Student: The target is Cx9C motif-containing protein 4, mitochondrial, from Schizosaccharomyces.

Target sequence: MVDCQKEACNLQSCIQRNQYNQGNCEKFVNDLLLCCKRWYDKNSLTGNEAPHTCPELKPLLRQLSSRNLT

Starting antibody Fv, with each chain numbered sequentially: VH: EVQLVQSGAEVKKPGESLRISCKGSGYNFTDNFIEWVRQMPGKGLEWMGDIALKYSVINYSPSFQGHVTISADKSISTAYLQWSSLKASDTAMYYCARPGSQGGDDLQYWGQGTLVTVSS VL: DIVMTQTPLSLPVTPGEPASISCKSSQSLFGFLFFYEQLTWYLQKPGQSPQLLIYWASKRASGVPDRFSGSGSGTDFTLKISRVEAEDVGVYYCQNSVSVVDTFGQGTKLEIK

The two are predicted to dock like this:
């Protein structure tokens, strides 16, 4: 089951190393968002609660759209 | 250029059904959301709900759940807001809107509004 | 649901003077990724559709004059107009977009005295 914990940890580590320049972490942000999209694609109607590492579907889709990751 | 064009004003009686439309152009319709906002006469803005067109996922405000239906026809780039039985309290201006490219709920593009009048 | 409370509800201002509008939320408006405050300001001029002014609490939308500024974080947000002009008349709304259910403030009607 996809829980996106690896992607969240990778982003956390990048942010901690680059606290004042988040532009260096954009690839890790995109990786996490895409992982969360895969979770929703598989599980959106199952009744399972989304991982705590993922936003709700609406904010997620808005971020993906603004980044052309759809 | 991005445009949202709404259907024309409606005058209806309580109990009648109604469907109003919002046609998007100048962008990839299915990659976006359409959101609906009500404004009763002399009142503020109220978010009613939205549709994520790519997934056909619909969210409703708790205040409107069960009272309206949001839908879309992707083949003609059109979103709909529908009542099965109008009430006089449904008299309002209805806007459709979509987010800009900056993320969040930054509704950059708005339709011209559809005035719905429901009179007994 | 997140309640958005605007003050004042009515704001008469002399042209050329500053104006300030407060928006308070019942819950924090930090987004999931903590990069952005999920607070948006709109202006609805008389007879018009609403228009975007400020997004992410402090970023001006394209074409918005620099006399408009937004600030705040967490639950307390402020929209300021450094010098009010006649074209600024209308109703100002804040909106949260933190999750699925969005909410607007009640609106602040700005009028020129």
């Amino acid at each position: 089951m996809v829980d996106c914990q690896k992607e969240a940890c990778n982003l956390q580590s990048c942010i901690q190393r680059n606290q004042y320049n988040q532009g260096n972490c954009e690839k890790f942000v995109n990786d996490l968002l895409l992982c969360c999209k895969r979770w929703y694609d598989k599980n959106s109607l199952t009744g399972n609660e989304a991982p705590h590492t993922c936003p709700e579907l609406k904010p997620l889709l808005r971020q993906l759209s603004s980044r052309n990751l759809t | 250029e991005v445009q949202l064009v709404q259907s024309g004003a409606e005058v209806k009686k309580p109990g009648e059904s109604l469907r109003i439309s919002c046609k998007g152009s100048g962008y990839n319709f299915t990659d976006n959301f359409i959101e609906w906002v009500r404004q009763m006469p002399g009142k503020g803005l109220e978010w009613m709900g939205d549709i994520a067109l790519k997934y056909s996922v619909i969210n409703y405000s708790p205040s409107f759940q069960g009272h309206v239906t949001i839908s879309a026809d992707k083949s003609i780039s059109t979103a709909y807001l529908q009542w099965s039985s109008l009430k006089a309290s449904d008299t309002a201006m209805y806007y459709c809107a979509r987010p800009g490219s900056q993320g969040g709920d930054d509704l950059q593009y708005w339709g011209q509004g559809t005035l719905v009048t429901v009179s007994s | 649901d997140i309640v958005m409370t605007q003050t004042p509800l009515s704001l008469p201002v002399t042209p050329g003077e500053p104006a300030s509008i407060s928006c308070k939320s019942s819950q924090s408006l930090f987004g999931f990724l903590f990069f952005y405050e999920q607070l948006t300001w709109y202006l609805q001029k008389p007879g018009q559709s609403p228009q975007l002014l400020i997004y992410w609490a402090s970023k001006r939308a394209s074409g918005v004059p620099d006399r408009f500024s937004g600030s705040g974080s967490g639950t307390d947000f402020t929209l300021k107009i450094s010098r009010v002009e006649a074209e600024d008349v209308g109703v100002y709304y804040c909106q949260n977009s933190v999750s699925v259910v969005d909410t607007f403030g009640q609106g602040t009607k700005l009028e020129i005295k």

Tutor: The structures here are computed, so every effect on binding is a prediction and not a measurement.

Student: After the VH p.Gly103Glu mutation in CDR-H3, does binding to the target go down?

Tutor: No, it is predicted to stay level. The glycine only grazes target Ser66, and the glutamate finds no lasting partner for its charge. The starting design remains the parent sequence.

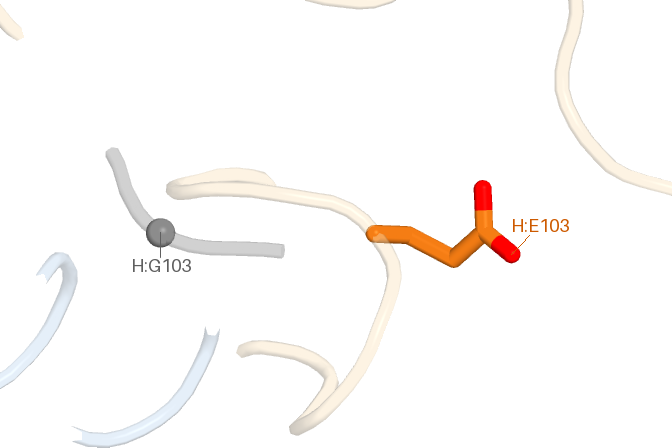
VH p.Gly103Glu, with no target residue near enough to draw; close-ups show old side chains in gray, new ones in orange and target residues in blue. These views use one predicted model apiece and draw its polar contacts as dashes; the discussion ignores those that don't recur across predictions.

Student: Is VL p.Val98Asp, in CDR-L3, harmful or helpful?

Tutor: Neither, by prediction, so it is dropped. The valine brushes target Pro59, and the aspartate also comes near target Arg62 without pairing with it. Elsewhere, VL Phe35 gains contact with target Gln63, while VH Glu35 loses its salt bridge to Arg62 and VL Val100 its backbone hydrogen bond to target Lys58.

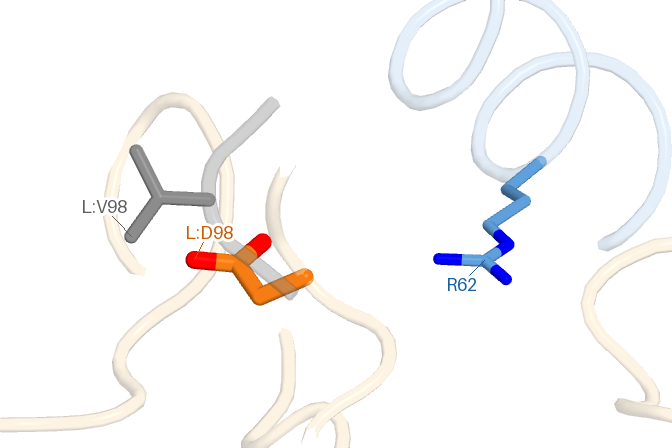
VL p.Val98Asp with target Arg62.

Student: What happens to binding when CDR-H2 carries VH p.Tyr55Asp?

Tutor: Predicted binding improves. The tyrosine hydrogen-bonds to target Asp41 and lies against it and Leu61. The aspartate keeps the Leu61 contact and forms a salt bridge with target Lys37, which is no longer close to the like charge of VH Lys54. Better charge matching may explain the gain, though new hydrogen bonds also join VH Asp31 to target Ser65 and VL Ser99 to target Glu56. This becomes the parent sequence.

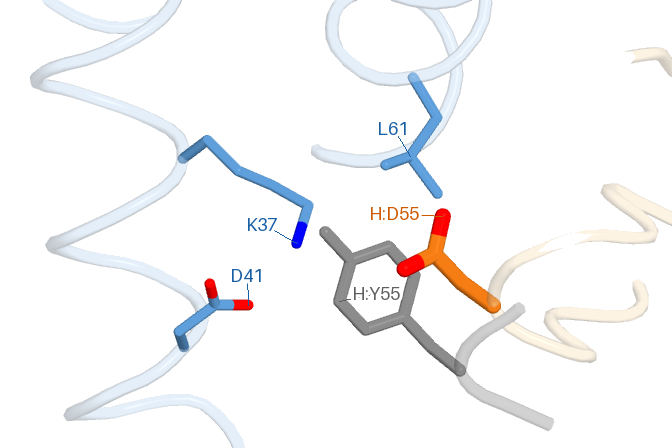
VH p.Tyr55Asp with target Lys37, Asp41 and Leu61.

Student: Does binding go down after VH p.Asn59Gln, in the same loop?

Tutor: Yes, it is predicted to fall sharply, and the mutation is discarded. The asparagine rests against target Lys58, whereas the glutamine variant cannot be placed reliably on the target. Perhaps there is no room for an extra methylene, but there are no dependable contacts to confirm that.

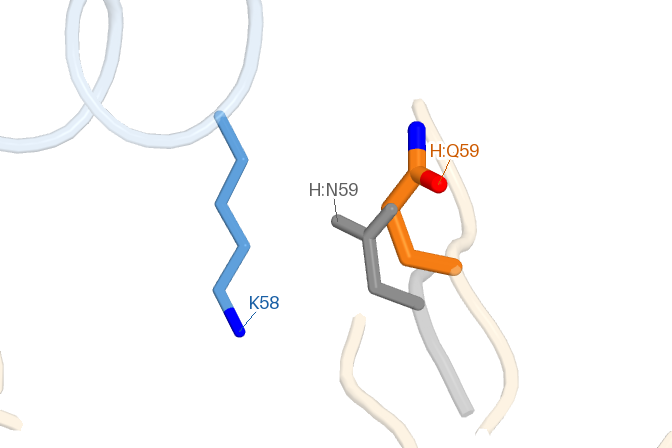
VH p.Asn59Gln with target Lys58.

Student: Does VL p.Val100Asn, in CDR-L3, hurt or help?

Tutor: It helps, according to the model. The valine sits against target Glu56 and Lys58, bonding to Lys58 through its own backbone. The asparagine keeps the packing, hydrogen-bonds to Glu56 through both backbone and side chain, and bonds to the Lys58 backbone. An amide can both donate and accept hydrogen bonds, which likely suits this target loop. Although VL Ser99 loses its bond to Glu56, this is the new parent sequence.

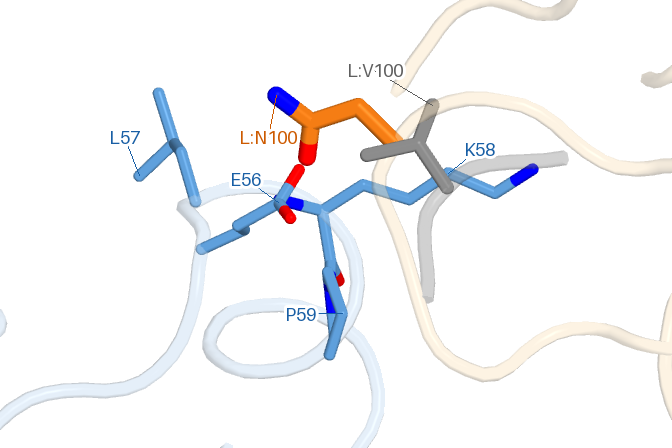
VL p.Val100Asn with target Glu56, Leu57, Lys58 and Pro59.

Student: How does binding respond to VL p.Asn100Met?

Tutor: It is expected to deteriorate greatly. Methionine keeps the backbone bond to target Glu56 and extends the packing to Leu57, but the side-chain bond to Glu56 and the bond to the Lys58 backbone disappear. Both valine and methionine fare worse than asparagine, suggesting that polar bonding matters more here than hydrophobic surface. Asparagine stays.

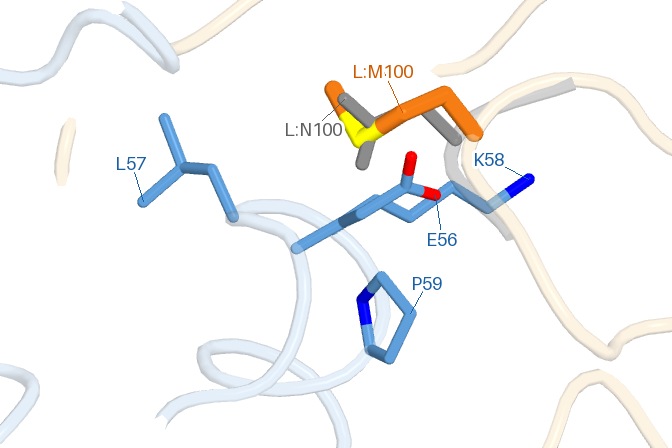
VL p.Asn100Met with target Glu56, Leu57, Lys58 and Pro59.

Student: With VL p.Gly31His, p.Leu33Ala and p.Phe34Leu in CDR-L1, plus VL p.Ser99Thr in CDR-L3, does binding go down?

Tutor: No, predicted binding goes up instead. Where the glycine has no stable contact, VL His31 hydrogen-bonds to the backbone of target His52 and Cys54 and lies against Cys54 and Pro55. VL Ala33 keeps the leucine's contact with target Leu32 and adds Pro55. Position 34 leaves target Ile15 and Gln22 for Pro55, Pro59 and Gln63. VL Thr99 settles against target Glu56, which the serine only skims.

Meanwhile, VL Phe32 leaves target Pro55 and gains Ala8, Leu11 and Gln12. CDR-L1 seems to fit better as a whole, but no single mutation can take the credit. All four enter the parent sequence.

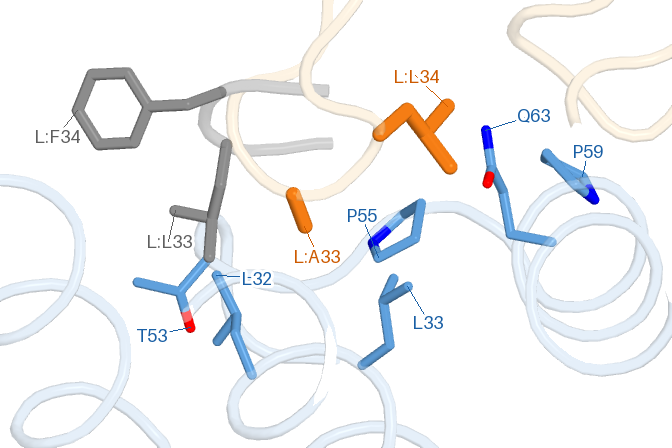
VL p.Leu33Ala and p.Phe34Leu with target Leu32, Leu33, Thr53, Pro55, Pro59 and Gln63, the old binder overlaid on the new pose.

Student: Is VL p.Phe35Tyr, in CDR-L1, harmful or helpful?

Tutor: Apparently neither, in the model. Both rings nestle against target Leu11, Ile15 and Val29, with tyrosine exchanging Gln22 for Cys25. The hydroxyl makes no hydrogen bond to the target, so the shared ring probably does the work. Phenylalanine stays.

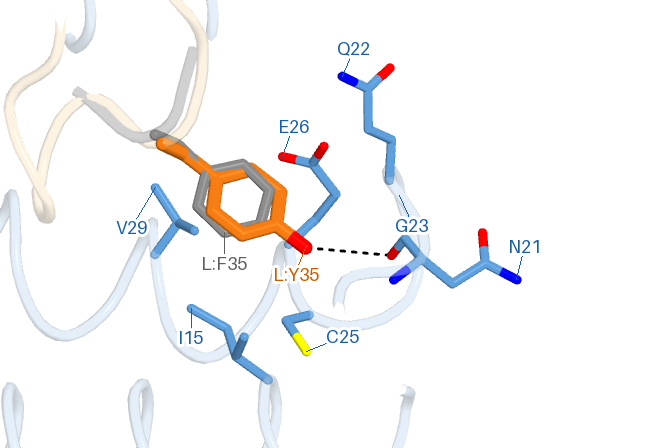
VL p.Phe35Tyr with target Ile15, Gln22, Cys25, Glu26 and Val29 among its neighbors.

Student: What happens when CDR-H2 carries VH p.Lys54Leu?

Tutor: Predicted binding stays level, and the lysine is retained. Either side chain leans on target Thr70, so this contact appears not to need a charge.

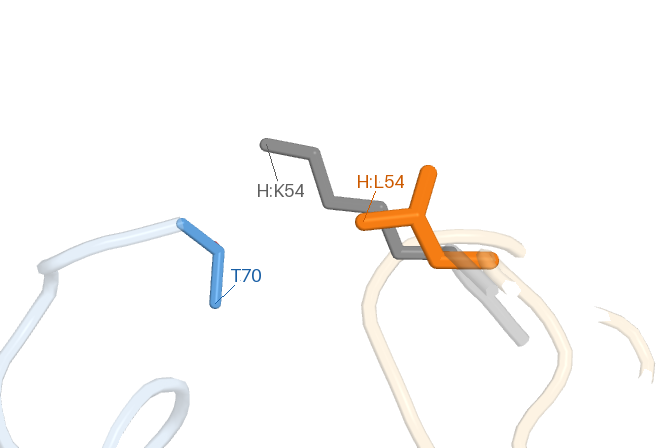
VH p.Lys54Leu with target Thr70.

Student: Does binding drop with VH p.Phe33Ile in CDR-H1, VH p.Asp50Lys in CDR-H2, VL p.Tyr36Leu in CDR-L1 and VL p.Val98Pro in CDR-L3 together?

Tutor: Yes, the predicted drop is large, and the set is rejected. In the parent sequence, VH Phe33 covers target Leu61 and Arg62, VH Asp50 forms a salt bridge with target Lys58, VL Tyr36 hydrogen-bonds to target Glu26, and VL Val98 grazes target Pro59. The variant has no trustworthy pose. Facing Lys58 with another lysine could be repulsive, and leucine cannot replace the tyrosine's hydrogen bond, but this step does not separate the causes.

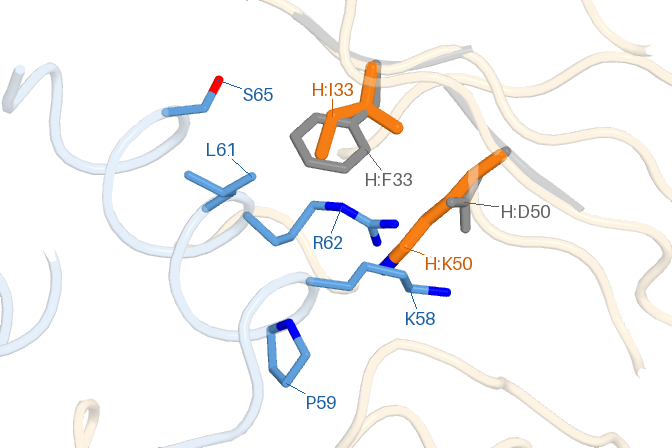
VH p.Phe33Ile and p.Asp50Lys with target Lys58, Pro59, Leu61, Arg62 and Ser65, the variant overlaid on the earlier pose.

Student: Does VL p.Ser97Thr, in CDR-L3, hurt or help?

Tutor: Neither, the prediction suggests, so serine stays. It hardly reaches target Pro59, while threonine, with its extra methyl, meets target Arg62. VL Asp102 also gains a salt bridge to Arg62. The contacts do not explain why no benefit follows.

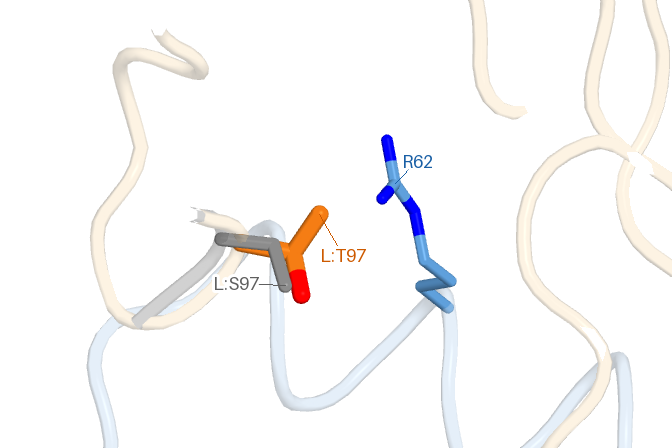
VL p.Ser97Thr with target Arg62.

Student: What does VL p.His31Leu do to binding?

Tutor: Binding is expected to hold level. Leucine keeps only the contact with target Pro55, giving up the histidine's hydrogen bonds to the His52 and Cys54 backbone. Some packing is lost elsewhere, while VL Phe35 gains a backbone bond to target Gln22. The histidine's bonds therefore look dispensable, though it remains in the parent sequence.

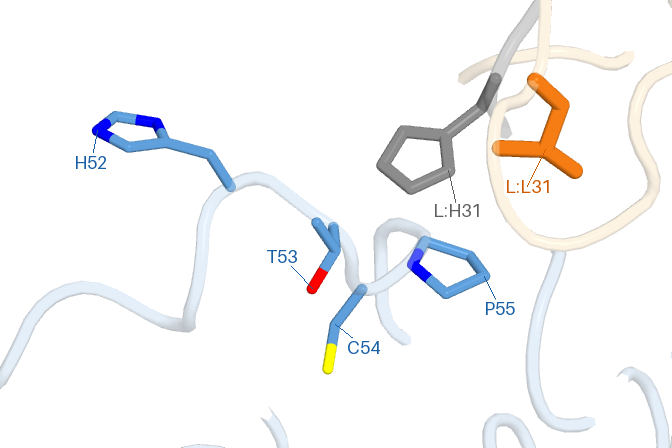
VL p.His31Leu with target His52, Thr53, Cys54 and Pro55.

Student: After VH p.Phe33Leu, does binding go down?

Tutor: No, it stays level in the model. The smaller leucine keeps target Arg62 but loses Leu61, which VH Ala52 now touches. VH Glu35 also pairs with target Lys58, and VH Asn32 bonds to target Ser65. These neighbors may compensate for the missing ring. The mutation is not carried forward.

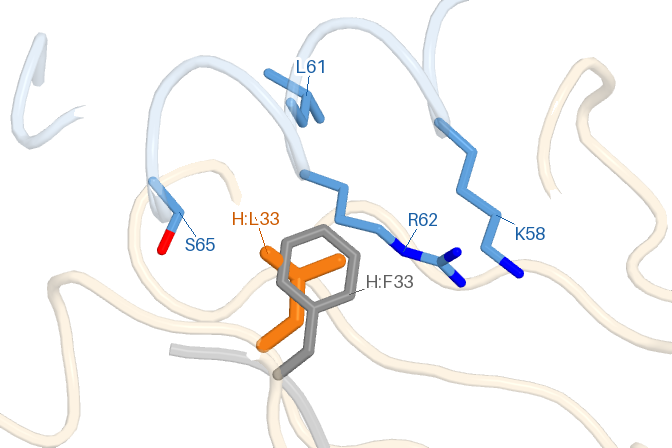
VH p.Phe33Leu with target Lys58, Leu61, Arg62 and Ser65.

Student: Is VH p.Asp105Glu, in CDR-H3, harmful or helpful?

Tutor: Neither, as computed. The aspartate just reaches target Arg62, and the longer glutamate skims Arg62 and Gln63, still without a salt bridge. Aspartate stays.

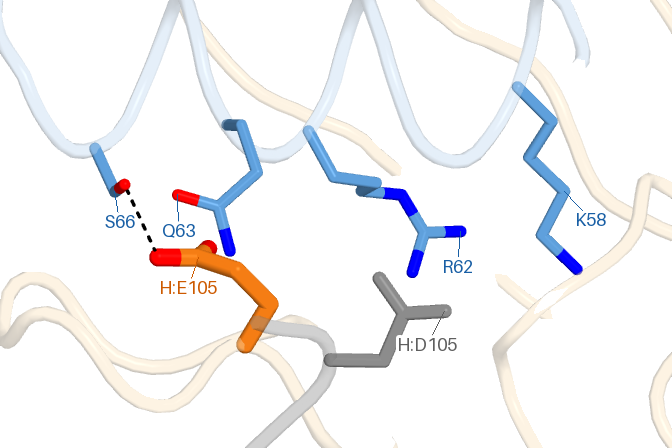
VH p.Asp105Glu with target Lys58, Arg62, Gln63 and Ser66.

Student: What happens when CDR-L1 carries VL p.Phe32Met?

Tutor: Predicted binding is about the same, so phenylalanine is kept. Methionine preserves the packing against target Ala8, Leu11, Gln12 and Ile15 but misses Leu32, and VL Tyr36 loses its bond to target Glu26. A flexible hydrophobic side chain seems able to cover this helical surface about as well as a ring.

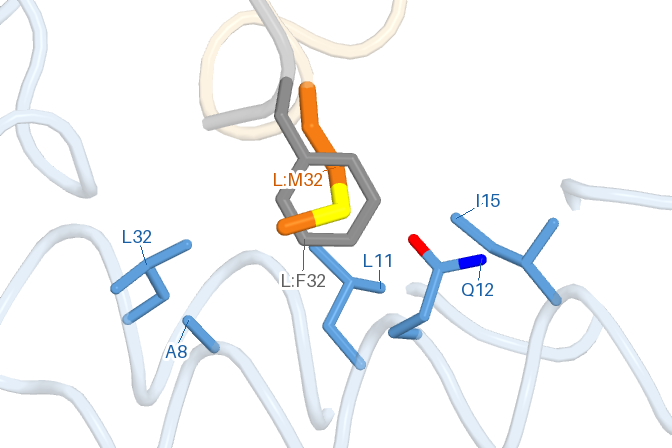
VL p.Phe32Met with target Ala8, Leu11, Gln12, Ile15 and Leu32.

Student: Does binding fall after VH p.Asp31Gly, in CDR-H1?

Tutor: No, it is predicted to hold steady. The hydrogen bond to target Ser65 comes from the binder's backbone, so glycine makes it too. The parent sequence is unchanged.

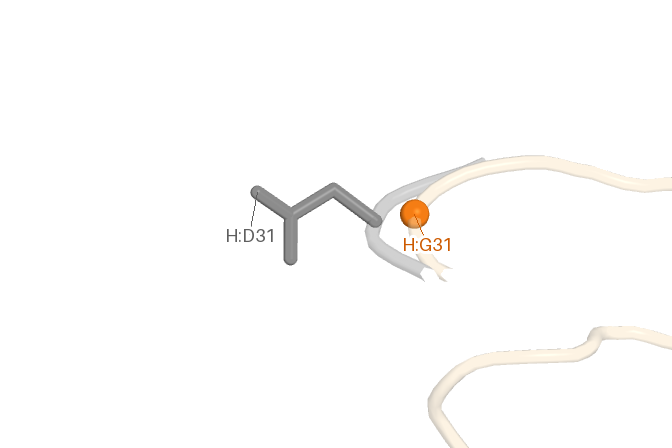
VH p.Asp31Gly, with no target residue near enough to draw.

Student: Does VH p.Ser101Arg, in CDR-H3, hurt or help?

Tutor: Neither, by prediction. Serine and arginine both make only glancing contact with target Ser66, and the added charge finds no partner there. Serine stays.

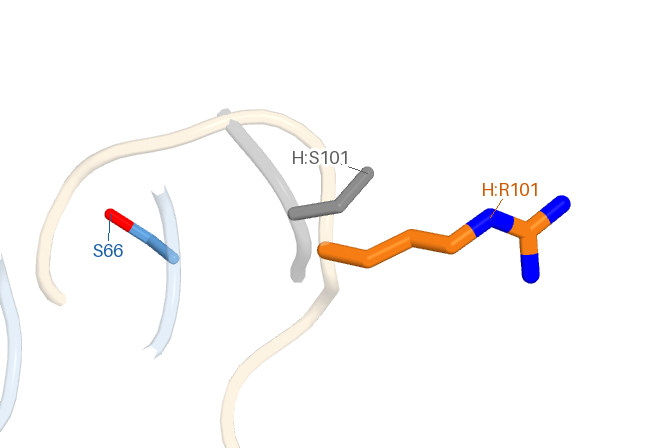
VH p.Ser101Arg with target Ser66.

Student: What happens to binding with VH p.Gly103Arg?

Tutor: It is expected to stay level, so glycine stays. The glycine grazes target Gln63 and Ser66. Arginine reaches a salt bridge with target Glu26 but also lies against the positive target Arg67, so attraction and repulsion may cancel.

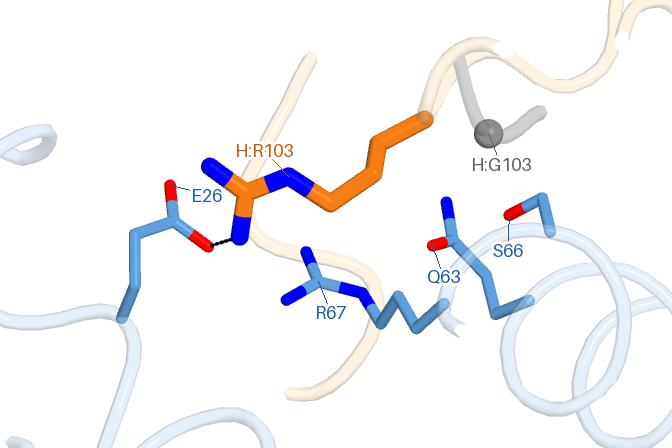
VH p.Gly103Arg with target Glu26, Gln63, Ser66 and Arg67.

Student: Which design is best overall?

Tutor: The one carrying VH p.Tyr55Asp with VL p.Gly31His, p.Leu33Ala, p.Phe34Leu, p.Ser99Thr and p.Val100Asn. It is predicted to bind far better than the start, with moderate confidence in the modeled interface.

Its sequence is: VH: EVQLVQSGAEVKKPGESLRISCKGSGYNFTDNFIEWVRQMPGKGLEWMGDIALKDSVINYSPSFQGHVTISADKSISTAYLQWSSLKASDTAMYYCARPGSQGGDDLQYWGQGTLVTVSS VL: DIVMTQTPLSLPVTPGEPASISCKSSQSLFHFALFYEQLTWYLQKPGQSPQLLIYWASKRASGVPDRFSGSGSGTDFTLKISRVEAEDVGVYYCQNSVTNVDTFGQGTKLEIK

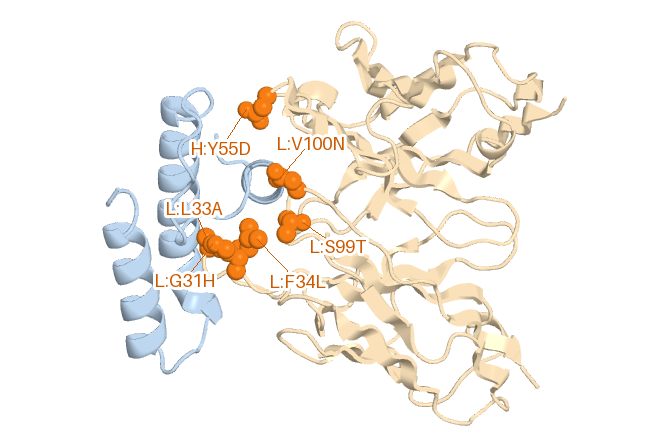
The whole final complex, with the target in pale blue, the binder in pale orange and side chains that differ from the start as orange spheres.

Student: What does this target want from a binder?

Tutor: The predictions favor acidic partners for target Lys58 and Arg62, supplied by VH Asp50, VL Asp102 and VH Glu35. They favor a short amide at VL 100, bonding to target Glu56 and the adjacent backbone, and asparagine at VH 59 beside Lys58. Aspartate is preferred to tyrosine at VH 55, although in the final model it contacts only target Leu61, without the Lys37 salt bridge.

They also favor sizable hydrophobic side chains at VL 32 and 35 over target Leu11 and Ile15, and at VH 33 against Arg62, with VL Ala33 and Leu34 around target Pro55. Similar residues can substitute at the first three positions, and the CDR-H3 mutations tried offer no predicted gain.

The predictions argue against hydrophobic residues at VL 100, glutamine at VH 59, and the four-mutation set that reverses the charge of VH Asp50 and removes VL Tyr36's bond to target Glu26.